Editing a minibinder against a GntR-type helix-turn-helix domain

The target is the GntR-type helix-turn-helix domain of the probable fructoselysine utilization operon transcriptional repressor from Escherichia coli: QLLYATVRQRLLDDIAQGVYQAGQQIPTENELCTQYNVSRITIRKAISDLVADGVLIRWQGKGTFVQSQ

The starting design is a 94-residue minibinder: SNLSEASRAEAAELFAGESAEDLSRRLMRYYRRFLKLVKAGNEKQAVLTARIAAIYLRGIEAKVEISEEQLRIRDALKEFFEKRGISAKDPGLD

Predicted complex (target, then binder):
Amino acid sequence: QLLYATVRQRLLDDIAQGVYQAGQQIPTENELCTQYNVSRITIRKAISDLVADGVLIRWQGKGTFVQSQ
Amino acid sequence: SNLSEASRAEAAELFAGESAEDLSRRLMRYYRRFLKLVKAGNEKQAVLTARIAAIYLRGIEAKVEISEEQLRIRDALKEFFEKRGISAKDPGLD
């Protein structure tokens, strides 16, 4: 299984279980890279997929948040 | 190329190693949670949970023909989004 797919699935499960709640900021990309021991490219791909699905939202200059709208 | 076909290929790749049965169990858990959140009036969490259910539904549909129960869930989620003016931009809900 691809690394970004594994990261995406893990983030999705955490969000679905309420580890990160609606409107909550998720860890930064650097923190996620450290937490999952993966490259920045891998983290960005996983996050971009969840943004495209409407689960996450990027707020320029502020970070990445769980969608609340 | 077919955008719906591309979306199915992406979902199949992402959920590779997950059986349709496992995804169906997760779908049902999240759909039940969604219904409770709607009843409780927790709109923001209900919308979030509905989006997650839709992701799992796309994953199932990429692997197998979805059941009649799953079709009813898809229709319920679609109606929920439409009533609130939320764009049905997820291809898996079509």
């Amino acid at each position: 299984q691809l690394l970004y797919a594994t990261v995406r699935q893990r983030l999705l499960d955490d969000i679905a279980q309420g580890v990160y709640q609606a409107g909550q900021q998720i860890p930064t990309e650097n923190e996620l890279c450290t937490q999952y021991n993966v490259s920045r490219i891998t983290i960005r791909k996983a996050i971009s997929d969840l943004v495209a699905d409407g689960v996450l939202i990027r707020w320029q200059g502020k970070g990445t948040f769980v969608q609340s709208q | 190329s077919n955008l719906s076909e591309a979306s199915r290929a992406e979902a199949a790749e992402l959920f590779a190693g997950e059986s349709a049965e496992d995804l169906s169990r997760r779908l049902m858990r999240y759909y039940r949670r969604f219904l409770k959140l709607v009843k409780a009036g927790n709109e923001k969490q209900a919308v979030l949970t509905a989006r997650i259910a839709a992701i799992y539904l796309r994953g199932i549909e990429a692997k197998v023909e979805i059941s009649e129960e799953q079709l009813r869930i898809r229709d319920a989620l679609k109606e929920f989004f439409e009533k609130r003016g939320i764009s049905a931009k997820d291809p898996g809900l079509d």

The target site has a nonpolar patch of Leu12, Ile15, Ala16, Ala22 and Val66, bordered by charged Arg8, Asp13, Asp49 and Asp53. The binder covers the patch with Leu48, Ile52 and Tyr56 from helix 3 and Tyr30 from helix 2. All structures and binding outcomes here come from computation rather than experiment. Each candidate is built on the running best and compared with it.

Predicted binding after Tyr30Met/Val47Asp/Arg51Asn deteriorates sharply. Binder Tyr30 originally rests on target Ala16, while Val47 and Arg51 graze the target near Gln69. The candidate cannot be placed reliably, so no new contacts show which edit is responsible.

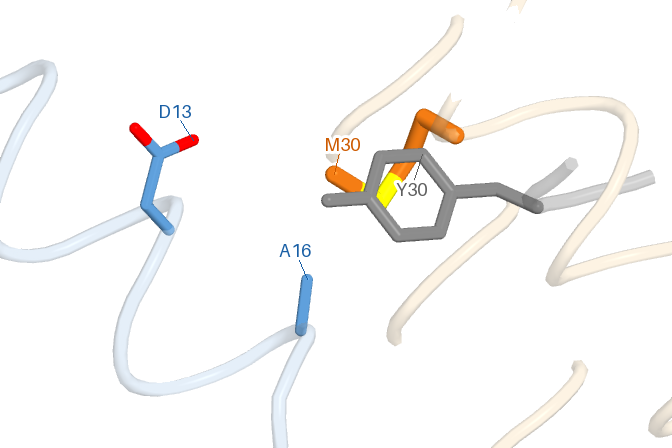
Tyr30Met is shown with the old side chain gray, the new one orange, and target Asp13 and Ala16 blue. Dashes in these pictures mark polar contacts in a single prediction; the text counts only contacts that most of the models share.

For Arg26Ser/Tyr30Val/Arg58Asp, the computed verdict is a loss. Valine still meets target Ala16, but the salt bridges from binder Arg26 to target Asp13 and from Arg58 to Asp53 disappear. Removing positive charges opposite these aspartates, while adding a negative one, plausibly contributes.

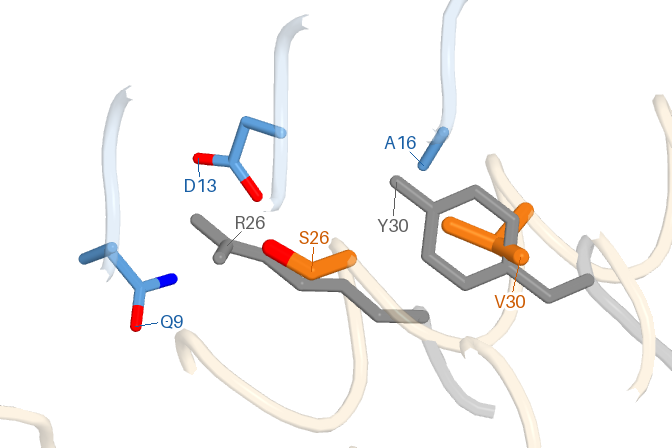
Tyr30Val and Arg26Ser appear with target Gln9, Asp13 and Ala16.

Glu13Val/Ala16Glu/Arg33Glu neither helps nor hurts modelled binding. Binder positions 13 and 16 have little contact to lose. Position 33 gives up its hydrogen bond to the target's Ala16 backbone, and binder Arg58 loses its salt bridge, so neither interaction seems essential. The starting design stays.

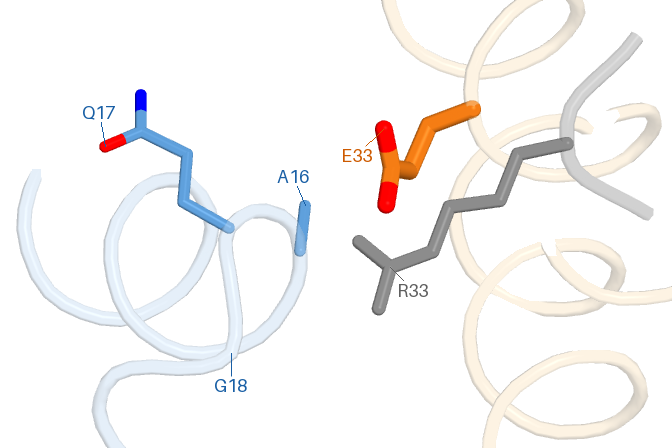
Arg33Glu appears with target Ala16, Gln17 and Gly18.

Expected binding after Gln45Tyr/Ile55Asn/Asp90Lys falls steeply. Of the original residues, only Ile55 sits firmly against the target, at Asp53. Polar asparagine may replace that packing poorly, but without a dependable model of the complex the cause remains open.

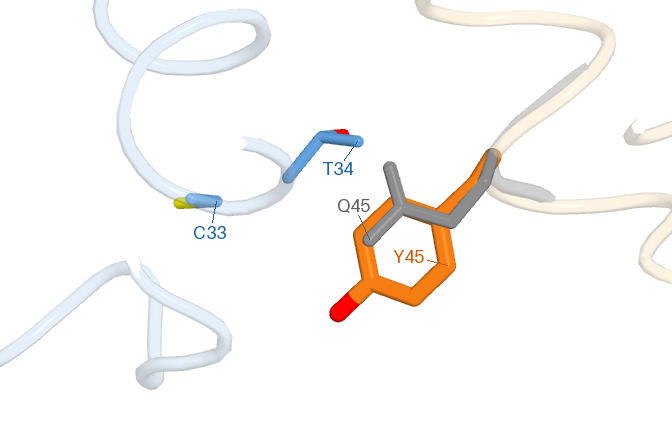
Gln45Tyr appears with target Cys33 and Thr34, the old binder overlaid on the new pose.

Ala16Arg/Leu48Tyr is predicted to be a large loss. Binder Ala16 is a peripheral loop residue, whereas Leu48 nestles among target Ile15, Ala22 and Val66. Tyrosine may be too bulky there, although no trustworthy arrangement emerges to confirm it.

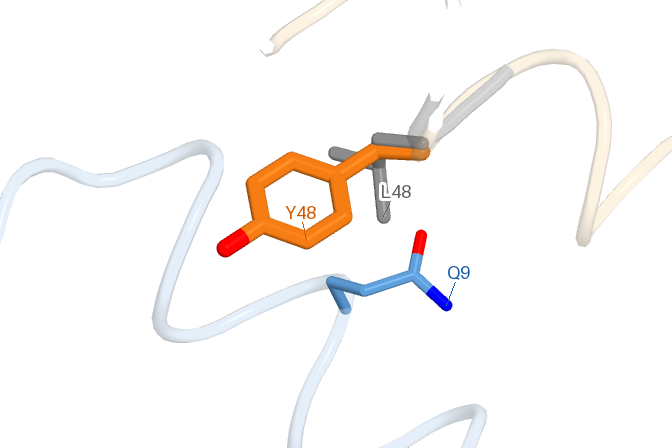
Leu48Tyr appears with target Gln9, the old binder overlaid on the new pose.

Lys44Ser/Gln45Thr/Ile55Tyr greatly hurts computed binding. Binder Lys44 and Gln45 originally skim the target loop around Ala22, and Ile55 leans on Asp53. As with the earlier replacement of Ile55, the binding geometry becomes uncertain, which suggests that isoleucine matters, though both candidates carry other edits.

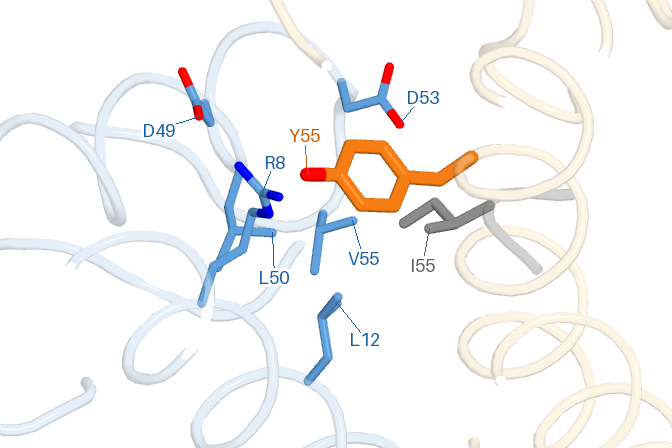
Ile55Tyr appears with target Arg8, Leu12, Asp49 and Asp53.

Predicted binding after Leu14Lys improves. In binder helix 1, leucine lies against target Arg8; lysine instead reaches Asp49 and forms a salt bridge with Asp53, while binder Phe15 takes over the Arg8 contact. This lone edit earns the credit, probably because it brings a positive charge to an acidic pair. The candidate becomes the running best.

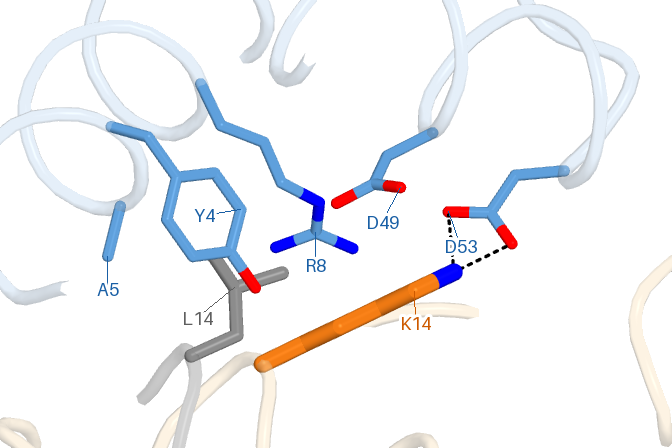
Leu14Lys appears with target Arg8, Asp49 and Asp53.

For Lys14Arg/Asp22Glu, the modelled verdict is a large gain. Arg14 forms salt bridges with both target Asp49 and Asp53 and also contacts Tyr4. Binder Glu22 only brushes target Gln9, and binder Glu18 gains a salt bridge to Arg8. Arginine's broad guanidinium group, able to span two carboxylates, is the likelier cause, though the edits are not separated. Both are carried forward.

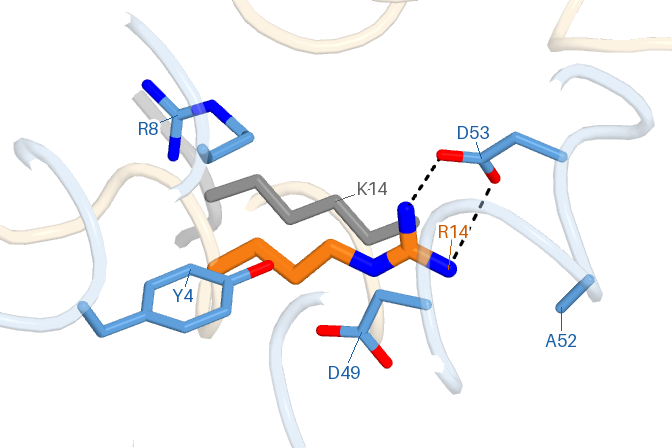
Lys14Arg appears with target Tyr4, Asp49 and Asp53.

Arg26Tyr/Arg51Thr hurts expected binding. Tyrosine keeps the contact with target Gln9 but cannot form the salt bridge to Asp13. In the running best, binder Arg51 lies along target Gln67 and hydrogen-bonds to the Gln69 backbone; the shorter threonine does neither. Either loss could matter, and the edits are dropped.

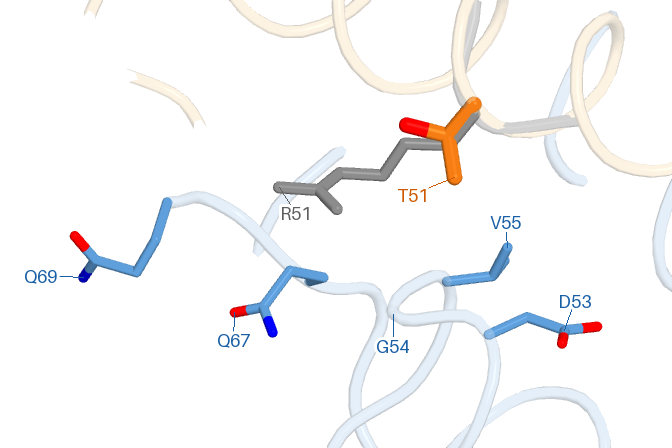
Arg51Thr appears with target Gly54, Gln67 and Gln69.

Computed binding after Arg29Lys/Leu48Val/Thr49Val improves. Lys29 preserves the salt bridge to target Asp13. Val48 stays against target Ala22 and Val66 while releasing Ile15 and Gln67, and Val49 settles onto Ala16, which threonine scarcely reached. Exchanging a hydroxyl for a methyl group plausibly suits this nonpolar spot, but the credit belongs to the set. All three edits enter the running best.

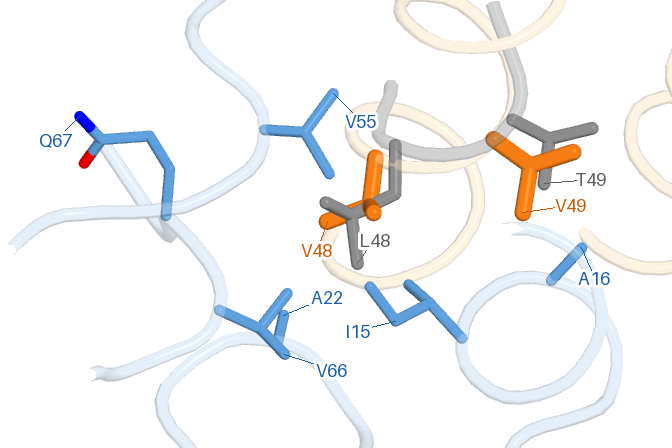
Leu48Val and Thr49Val appear with target Ile15, Ala16, Ala22 and Val66.

Arg14Lys/Arg26Glu/Arg33Lys registers as a predicted loss. Lys14 keeps the salt bridge to target Asp53 but not to Asp49, and Lys33 lacks arginine's hydrogen bonds to the target backbone at Ala16 and Gln17. Glu26 still hydrogen-bonds to target Gln9, but its negative charge may sit poorly near Asp13.

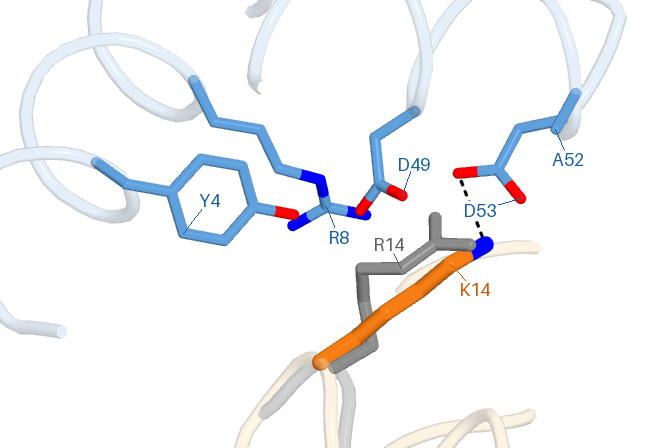
Arg14Lys appears with target Arg8, Asp49 and Asp53.

Glu10Val/Arg26Gln leaves modelled binding about where it was. Binder position 10 has no lasting target contact with either side chain. Gln26 remains against target Gln9 without arginine's hydrogen bond, so a neutral polar residue seems acceptable here. The running best is unchanged.

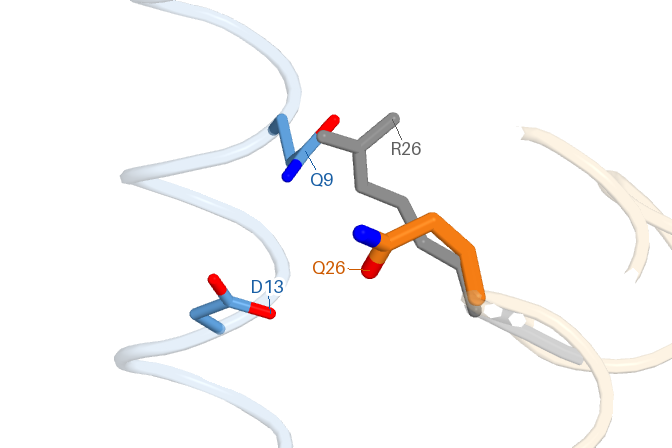
Arg26Gln appears with target Gln9 and Asp13.

Expected binding after Leu23Ile/Asn42Asp/Lys44Arg remains comparable. Binder positions 23 and 42 stay out of steady contact, and Arg44 makes a firmer contact with target Ala22 than lysine did. That addition at the rim brings no evident net benefit, and the edits are not kept.

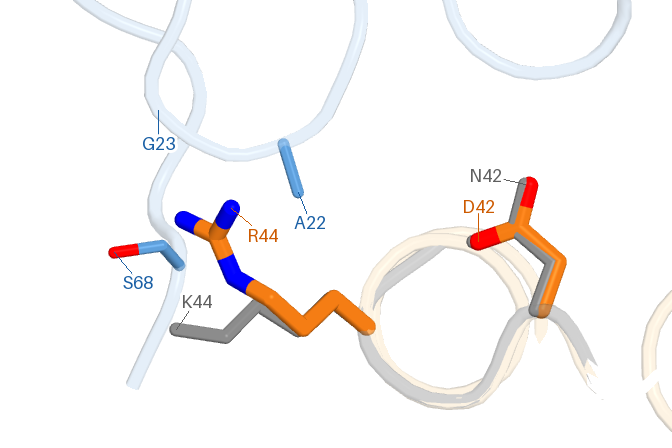
Lys44Arg and Asn42Asp appear with target Ala22, Gly23 and Ser68.

For Arg14Lys/Lys29Arg/Val48Ile, the computed verdict is a loss. Lys14 here forms a salt bridge with neither target aspartate. Arg29 keeps the pairing with target Asp13, while Ile48 retains Val66 and trades Ala22 for Val55. The missing salt bridges are a reasonable explanation, but the larger residue at 48 may share the blame.

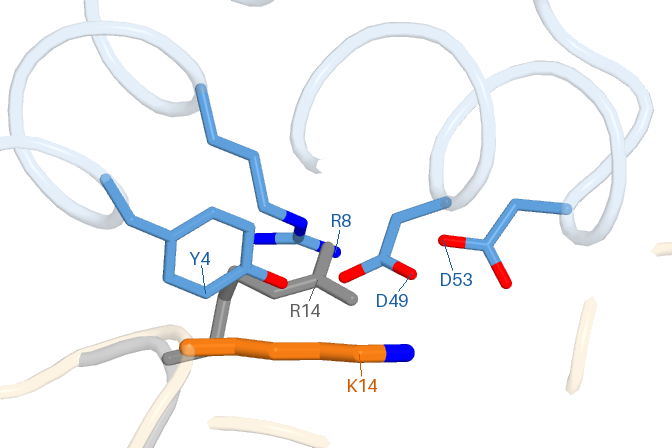
Arg14Lys appears with target Tyr4, Arg8, Asp49 and Asp53, the old binder overlaid on the new pose.

Arg14Lys/Arg26Lys weakens predicted binding. Lys14 pairs with target Asp53 but lets go of Asp49. Lys26 leaves target Gln9 for a salt bridge with Asp13, while binder Lys29 loses its own bridge to that residue. The new pairing thus appears merely to replace an existing one.

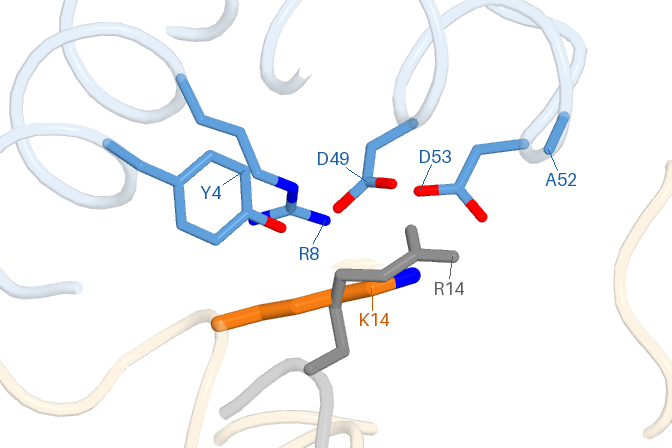
Arg14Lys appears with target Tyr4, Asp49 and Asp53.

Modelled binding after Arg14Lys/Arg33Lys stays much the same. Lys14 again loses the salt bridge to target Asp49, and Lys33 touches target Ala16 and Gln17 without hydrogen-bonding to them. The contacts do not explain why this is tolerated. The result suggests that the earlier losses involving Arg14Lys depend partly on the accompanying edits, most clearly Arg26Glu. The running best stands.

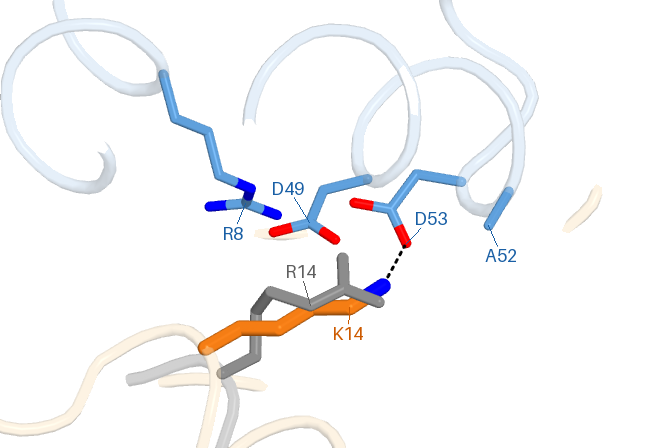
Arg14Lys appears with target Arg8, Asp49, Ala52 and Asp53.

The overall best design carries Leu14Arg/Asp22Glu/Arg29Lys/Leu48Val/Thr49Val, has a confidently modelled interface, and is predicted to bind far better than the start: SNLSEASRAEAAERFAGESAEELSRRLMKYYRRFLKLVKAGNEKQAVVVARIAAIYLRGIEAKVEISEEQLRIRDALKEFFEKRGISAKDPGLD

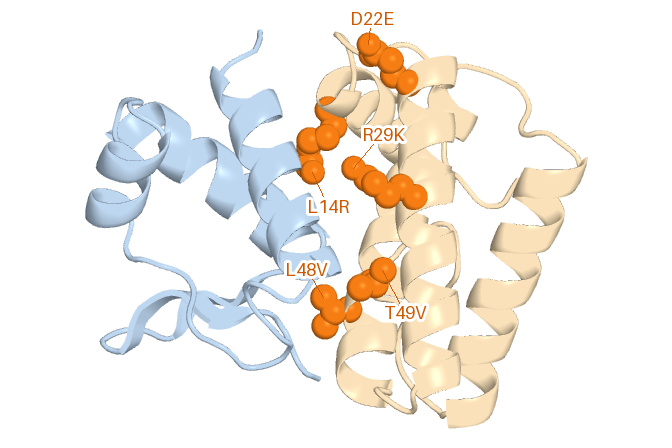
The whole final complex shows the target in pale blue and the binder in pale orange, with side chains that differ from the start as orange spheres.

Against this target, the predictions favor a nonpolar center on binder helix 3. Val48 meets target Ala22 and Val66, Val49 meets Ala16, Ile52 covers Leu12 and Ile15, Tyr56 rests on Leu12, and Ile55 leans on Asp53. Beside this center, they favor a positive side chain at binder position 14, facing target Asp49 and Asp53. Lysine serves, and arginine can bridge both.

On helix 2, the favored pattern is a basic residue at 29 for target Asp13, Tyr30 against Asp13 and Ala16, and arginine or glutamine at 26 for Gln9. Binder Arg51 supplies the reach to the target's Gln69 backbone, while the hydrogen bonds of Arg33 and the salt bridge of Arg58 appear dispensable. With the caution that these edits were only tried in combinations, the predictions discourage tyrosine at 48, asparagine or tyrosine at 55, short polar residues at 51, and acidic residues at 26 or 58, opposite the target's aspartates.